Q: How does a small protein grip a surface where positively charged arginines and lysines lie among aromatic and aliphatic side chains? Charged groups need water or polar partners, while nonpolar ones favor burial. That is the problem at this site on a bacterial exopolysaccharide biosynthesis protein.

The target is: MQIIQALRYRIWRVFKKYRDKQYRNRFINQNITILSMNCTGGILYHDLGLQFLSPTVNLYIKAQDFIKFCENLKYYLSIDQMIQCKEPGIVEDRKYPVAYLGDILLYLVHYHTVEEAQQKWNSRKKRINWEKIVIFNNDREGMTVALKERFEALPYKKVMFTCQPDDSHPSCYYLHGYEKDECVGIITDGKGWFGKRPIDQFDWVKFLNEV

The starting minibinder, 94 residues long, is: MSRRIQFRDFSDDQKQELEDDLFDLLRRNEGRELSSEEARSLSAEFGFDASFFDDETLFDLMNLMDDIFDDNNGRVSEEDIRRLRRILRRARRR

The two are predicted to dock like this:
Amino acid sequence: MQIIQALRYRIWRVFKKYRDKQYRNRFINQNITILSMNCTGGILYHDLGLQFLSPTVNLYIKAQDFIKFCENLKYYLSIDQMIQCKEPGIVEDRKYPVAYLGDILLYLVHYHTVEEAQQKWNSRKKRINWEKIVIFNNDREGMTVALKERFEALPYKKVMFTCQPDDSHPSCYYLHGYEKDECVGIITDGKGWFGKRPIDQFDWVKFLNEV
Amino acid sequence: MSRRIQFRDFSDDQKQELEDDLFDLLRRNEGRELSSEEARSLSAEFGFDASFFDDETLFDLMNLMDDIFDDNNGRVSEEDIRRLRRILRRARRR
Repeated sequence: MQIIQALRYRIWRVFKKYRDKQYRNRFINQNITILSMNCTGGILYHDLGLQFLSPTVNLYIKAQDFIKFCENLKYYLSIDQMIQCKEPGIVEDRKYPVAYLGDILLYLVHYHTVEEAQQKWNSRKKRINWEKIVIFNNDREGMTVALKERFEALPYKKVMFTCQPDDSHPSCYYLHGYEKDECVGIITDGKGWFGKRPIDQFDWVKFLNEV
Repeated sequence: MSRRIQFRDFSDDQKQELEDDLFDLLRRNEGRELSSEEARSLSAEFGFDASFFDDETLFDLMNLMDDIFDDNNGRVSEEDIRRLRRILRRARRR
């Protein structure tokens, strides 16, 4: 058992090291702000060895609220105060805090307190490069056709990962492997002997270079 | 084979090797002013090793590296190394 795990680790380490080096060598657009609805953006910054240039790392925002956020970025980013949500129907049994930023909910999955998240939000939003914004979204948690149409109308370079082909919406990118699901899963989570991640089906390095 | 191999699945030797790599990366650069290229290289190497930890530890390590970029213009401090030690002790206890 340990021999098999040791072999998997060594194979995964070699493949990941090669992949990450190729990504870093190809990547040229270093001052790019990735606004992502979940932790995807933070992982991509991490893969590239970059400082976070976005406040949306380490948290997630559900479909409707993420679209509202993107439709009025200057408004929501002007808000410095997070207000902890205590509503049982929203907080449920979550192990992390949930907070309002104005009228949208932030699910602070990788923060211990609202105060910590607020401090990081306020410091990291100052790092935004307003000239180079790219938006990463997906079809999770309440993504409707109407919301997809609003996403398409956003004036930013953008992509939405989907579990099924969606030829009606040009920003949608179909990720194989989720066809029996209602939405994509965690697209940055590596699996198998080679640690393959669903997002690597998409040439995101090229996508980021073209912003 | 549905989930990635994580730090808790490693042998004691593999755990020690990974921890030593992270410490070596920070100690090698303690007190140095790094160029943008050197800082990016440090972050990428640190991030590569961090990616083999469970999610909670991974994000603690990612935040440590992001804070190093913020706090000392990329200079690694003794407090950063102590913080790394605390993060790794917690990872061992899981």

A: We can compare each mutant with the incumbent, the best design so far, from which it is made. All structures and binding effects here are computed, and none has been checked by experiment.

Q: What does F48Q+D70N do to the binder?

A: Predicted affinity is about the same, so the starting design stays. In binder helix 2, F48 lies against target R13, K16 and K17, while glutamine reaches only K17. In a binder loop, D70 hydrogen-bonds to target Q51 and forms a salt bridge with R127; neutral asparagine merely touches R127. Binder E17 gains a salt bridge to target R13, which may offset these losses.

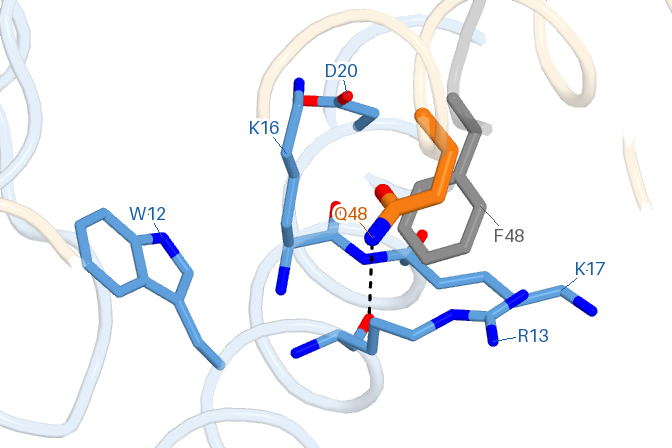
F48Q near target W12, R13, K16, K17 and D20, with the old side chain gray, the new one orange and target residues blue. These views use one predicted model apiece and draw its polar contacts as dashes; only those that persist from model to model count as bonds in the text.

Q: And F48R+M62L?

A: This is expected to be a much weaker binder, and it is set aside. Arginine still touches target K16 and K17 but brings its positive charge close to R13. In binder helix 3, M62 fits against target G42, H46 and F52, whereas the shorter, branched leucine meets only H46. Repulsion and lost packing could both contribute.

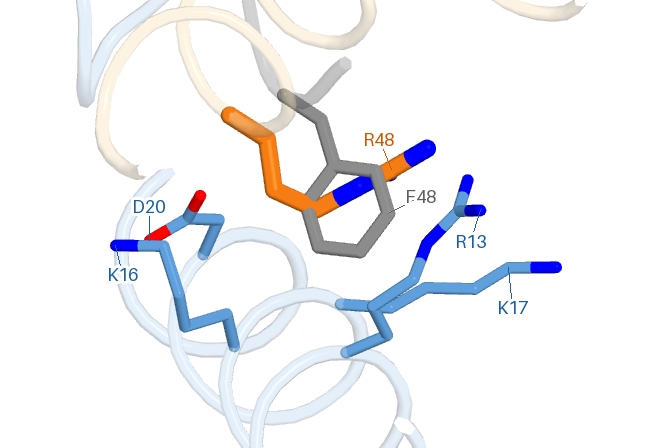
F48R beside target R13, K16, K17 and D20.

Q: What about D49E+F52Y, both in binder helix 2?

A: The modelled interface is about as good as before, and the incumbent stays. Glutamate preserves the aspartate's salt bridge to target R13. Tyrosine, like the binder's F52, rests against target Y9, W12 and R13. Keeping an acid and an aromatic ring seems sufficient here.

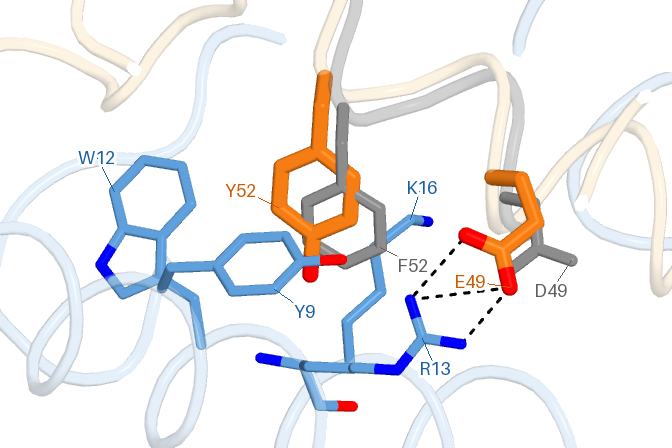
D49E+F52Y with target Y9, W12, R13 and K16.

Q: How does E17A+F59R fare?

A: By the model it is far less likely to bind, and it is dropped. In the incumbent, E17 of helix 1 pairs with target R10, and F59 of helix 3 nestles against target C39, I43, N58 and H110. The mutant cannot be placed reliably, so its contacts are unknown. Removing the acid or putting a charge where the ring sits could each be costly.

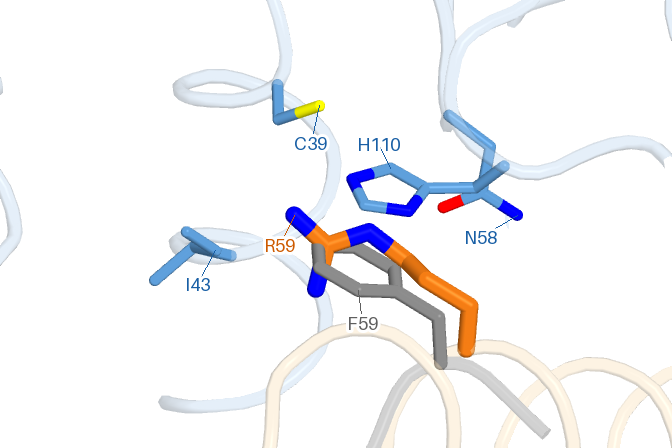
F59R with target C39, I43, N58 and H110.

Q: What happens with F10W+L18Y?

A: Predicted affinity falls sharply, so neither swap is kept. Tryptophan at binder loop position 10 touches target Y9, as phenylalanine does. In binder helix 1, L18 only grazes target Y9 and R13, while tyrosine settles against Y9. Binder F48 loses contact with target R13, and binder E45 gains a salt bridge to target K17. Larger rings may crowd this area, but the contacts do not clearly explain so large a fall.

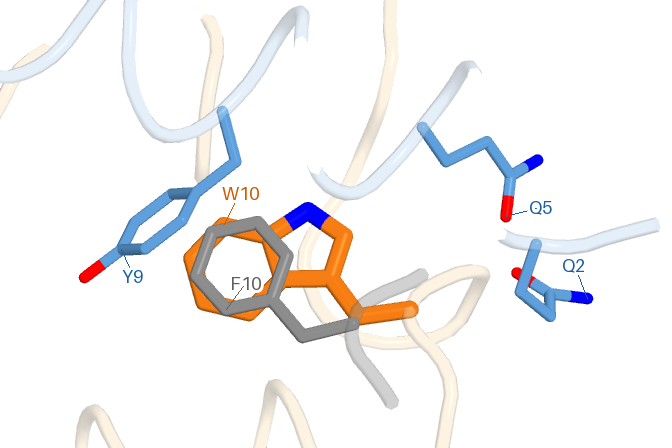
F10W near target Q2, Q5 and Y9.

Q: And F59Q+M62H, in binder helix 3?

A: The modelled interface deteriorates greatly, and the incumbent stands. Glutamine keeps the phenylalanine's contacts with target N58 and H110 but loses C39 and I43. Histidine stays against target H46 and F52 and hydrogen-bonds to H46, but loses G42. The new bond probably cannot repay the lost nonpolar packing, though the swaps' effects cannot be separated.

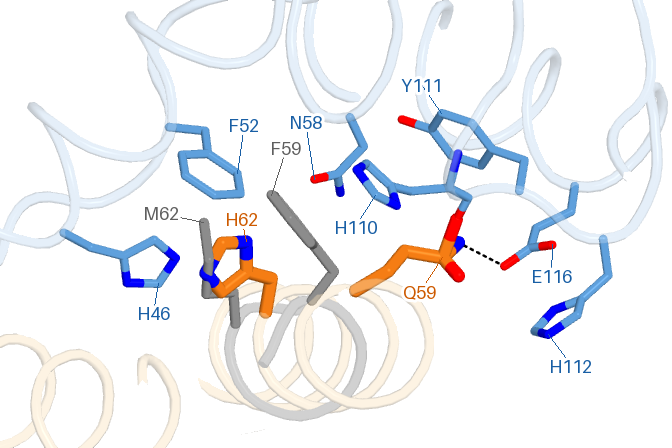
F59Q+M62H among target H46, F52, N58, H110 and their neighbors.

Q: What does F10L do alone?

A: Predicted affinity rises, and this mutant becomes the incumbent. Leucine keeps the contact with target Y9, and its backbone hydrogen-bonds to target Q2. Binder R4 gains a backbone-to-backbone hydrogen bond with target G190, although binder D21 loses its salt bridge to target R13. The smaller side chain may let the loop settle more favorably.

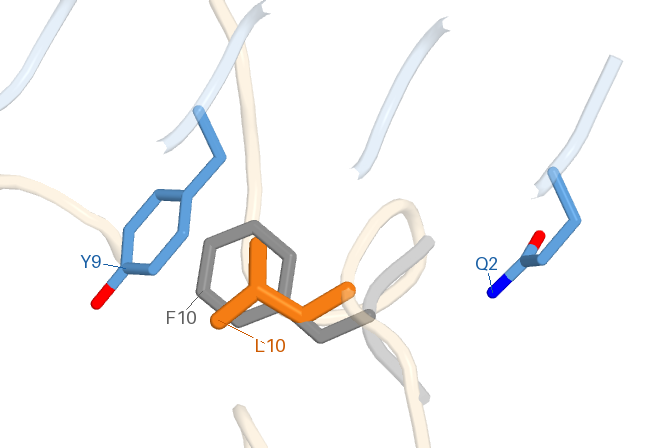
F10L beside target Q2 and Y9.

Q: What comes of adding S51R+F52Y?

A: Predicted affinity is much lower, so the pair is dropped. In binder helix 2, arginine retains the serine's contact with target K16 and hydrogen-bonds to the backbone of T188, but approaches positively charged R197. Tyrosine keeps the ring contacts and adds a hydrogen bond to target R13's backbone. Binder D21 regains its salt bridge, while binder R4 loses its bond to target G190. Since F52Y is tolerated alongside D49E, the added positive charge is the likelier cause.

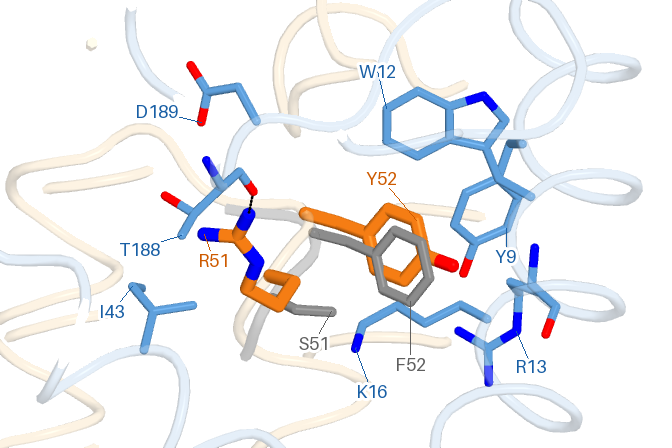
S51R+F52Y with target residues including Y9, W12, R13, K16 and T188.

Q: How about S43A+A44V, in the same helix?

A: This mutant is expected to be a stronger binder, and both swaps join F10L. Alanine gives up the serine's hydrogen bond to the backbone of target G49 and only brushes that residue. Valine, like the alanine it replaces, touches target R24, and binder S51 gains a hydrogen bond to target H46. Valine may cover more of the arginine's hydrocarbon stem, but neither swap can take sole credit.

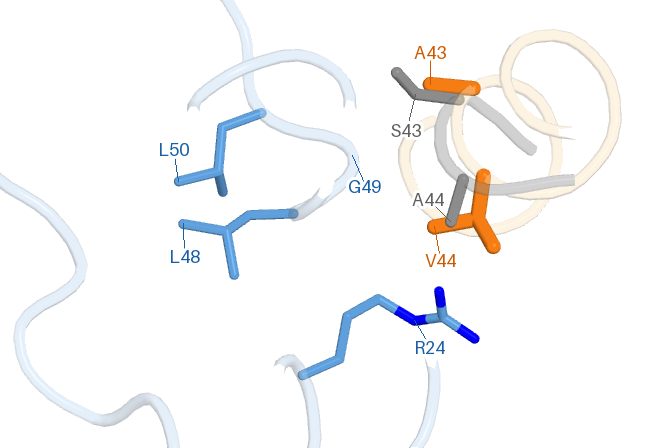
S43A+A44V near target R24, L48, G49 and L50.

Q: What is the result for D49G+F59R?

A: Predicted affinity falls steeply, and the incumbent is retained. Glycine removes the salt bridge to target R13. Arginine reaches target N58 and H110 but, like glutamine at this position, loses C39 and I43. Binder D66 also loses its hydrogen bond to the backbone of target F52. These mutants together suggest that binder F59 matters, although each replacement comes with another swap.

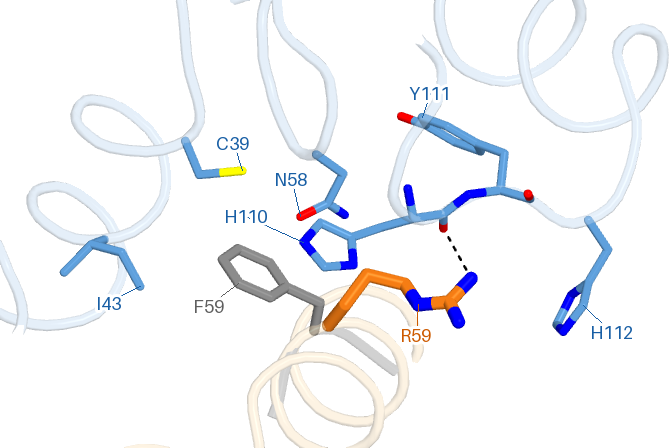
F59R among target C39, I43, N58, H110, Y111 and H112.

Q: And S2R+I5R, in the binder's N-terminal loop?

A: Predicted affinity hardly changes, and the swaps are not kept. Binder S2 has a backbone hydrogen bond with target G192, and binder I5 lies against target R8, Y9 and W12; neither new arginine holds a steady contact. Binder R3 also loses its backbone bond to target R8, and binder R4 its contact with target W12. These losses do not explain the even result, unless this segment contributes little.

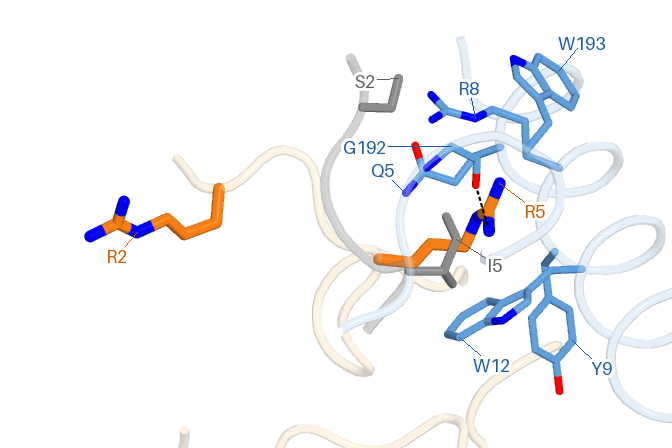
S2R+I5R with target Q5, R8, Y9, W12, G192 and W193.

Q: What does S51D+F69Q do?

A: The modelled interface improves, making this the incumbent. Aspartate keeps the serine's contacts with target K16 and H46 and adds a salt bridge to K16, despite the target's acidic D20 and D47 nearby. In binder helix 3, glutamine preserves the phenylalanine's contact with target Q51 and hydrogen-bonds to the backbone of G49. Binder R40 also gains contact with target G49. Both swaps supply a polar partner, and either could account for the gain.

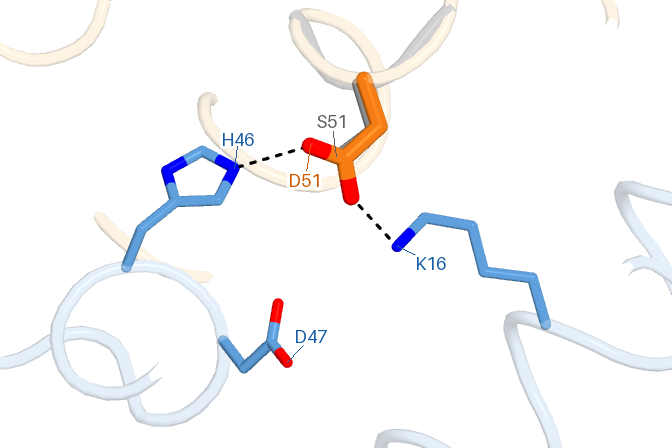
S51D beside target K16, H46 and D47.

Q: What about Q14L, in binder helix 1?

A: By the model it is about equally likely to bind, so glutamine stays. Both side chains lie against target A6 and Y9. Binder E17 gains a salt bridge to target R10, while binder D9 loses touch with target Q5. A more hydrophobic side chain appears to add nothing here.

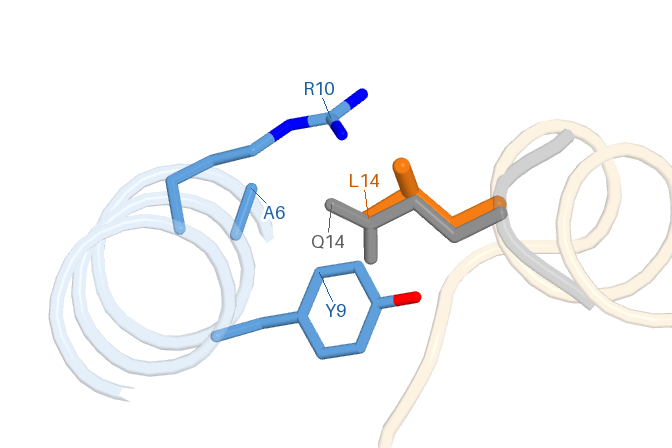
Q14L near target A6, Y9 and R10.

Q: How does I5Y+D66H compare?

A: Predicted affinity is lower, and the mutant is set aside. Tyrosine keeps target R8 and W12 but loses Y9. In binder helix 3, D66 forms salt bridges with target R124 and R127 and hydrogen-bonds to the backbone of target F52; histidine merely rests against that phenylalanine. Binder S2, R3 and D9 lose contacts too, while binder E17 pairs with target R10. Given the tolerance for I5R, losing the acid seems the likelier cause.

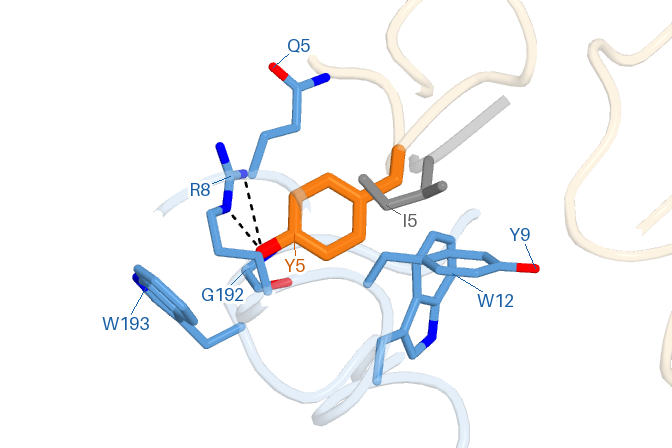
I5Y with target Q5, R8, Y9, W12, G192 and W193.

Q: And I5F+D49E?

A: Predicted affinity holds about level, leaving the incumbent in place. Phenylalanine covers target R8, Y9 and W12 as isoleucine does, and glutamate again keeps the bridge to target R13. Binder R4 gains a salt bridge with target D189, while binder S2, D9 and Q14 lose contacts with target G192, Q5 and A6, respectively. Each swap preserves its position's chemical character, which may explain the tie.

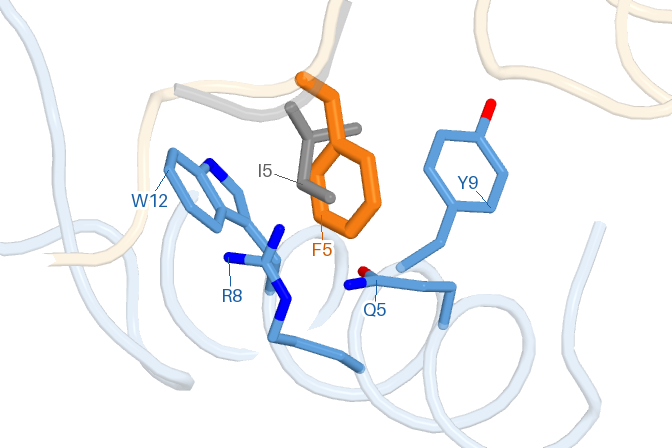
I5F beside target Q5, R8, Y9 and W12.

Q: What happens with D66L+Q69H?

A: It is expected to be a far weaker binder and is not carried forward. No dependable bound arrangement emerges, so only the old contacts can guide us. Leucine cannot reproduce the aspartate's salt bridges to target R124 and R127 or its hydrogen bond to target F52. Histidine may also disturb the glutamine's contacts with target G49 and Q51. Taken with the D66H mutant, this suggests a need for the acid.

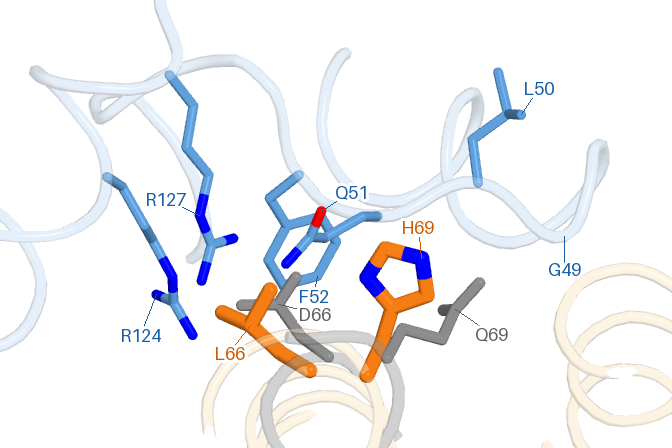
D66L+Q69H laid onto the earlier design's pose, with target G49, L50, Q51, F52, R124 and R127.

Q: What about N63D, in binder helix 3?

A: Predicted affinity is essentially unchanged, so asparagine stays. Its hydrogen bonds to target N58 and R124 give way to salt bridges with K120 and R124, but the new acid also sits near target E116. Attraction and repulsion may roughly cancel.

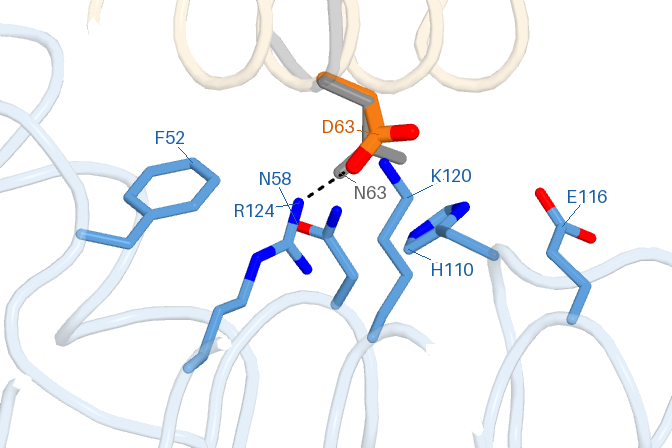
N63D among target F52, N58, H110, E116, K120 and R124.

Q: Which design comes out best overall?

A: The one carrying F10L+S43A+A44V+S51D+F69Q. Its predicted affinity is far higher than the starting design's, and its interface is modelled with confidence.

Its sequence is: MSRRIQFRDLSDDQKQELEDDLFDLLRRNEGRELSSEEARSLAVEFGFDADFFDDETLFDLMNLMDDIQDDNNGRVSEEDIRRLRRILRRARRR

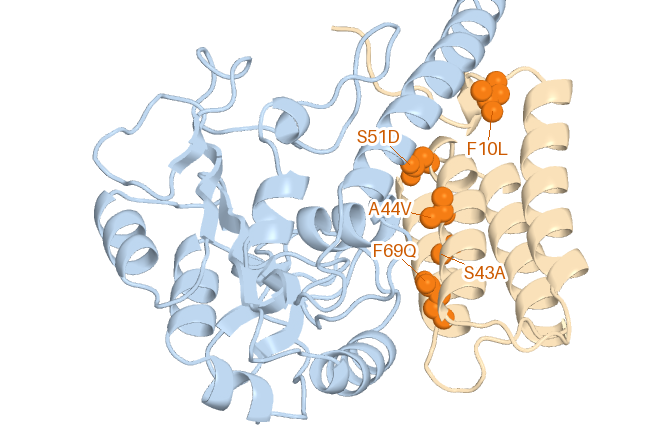
The whole final complex, with the target pale blue, the binder pale orange and side chains that differ from the start as orange spheres.

Q: So what does this target want from a binder?

A: The predictions favor nonpolar packing flanked by acids that meet the target's positive charges. In binder helix 3, that means F59 against target C39 and I43, M62 against target H46 and F52, and D66 facing target R124 and R127. In binder helix 2, it means an acid at 49 for target R13 and an aromatic ring at 52 for target Y9 and W12. Binder D51 with Q69 is favored, offering partners to target K16 and the G49 backbone, as is binder A43 with V44. Most of these preferences are inferred from paired swaps; only the advantage of leucine at binder position 10 is isolated.

Binder positions 2, 5, 14, 63 and 70 appear more forgiving. The predictions argue against arginine at binder 48 or 51, near the target's own positive charges, against polar replacements at 59, against bulkier rings at 10 and 18 together, and against removing the acid at 66.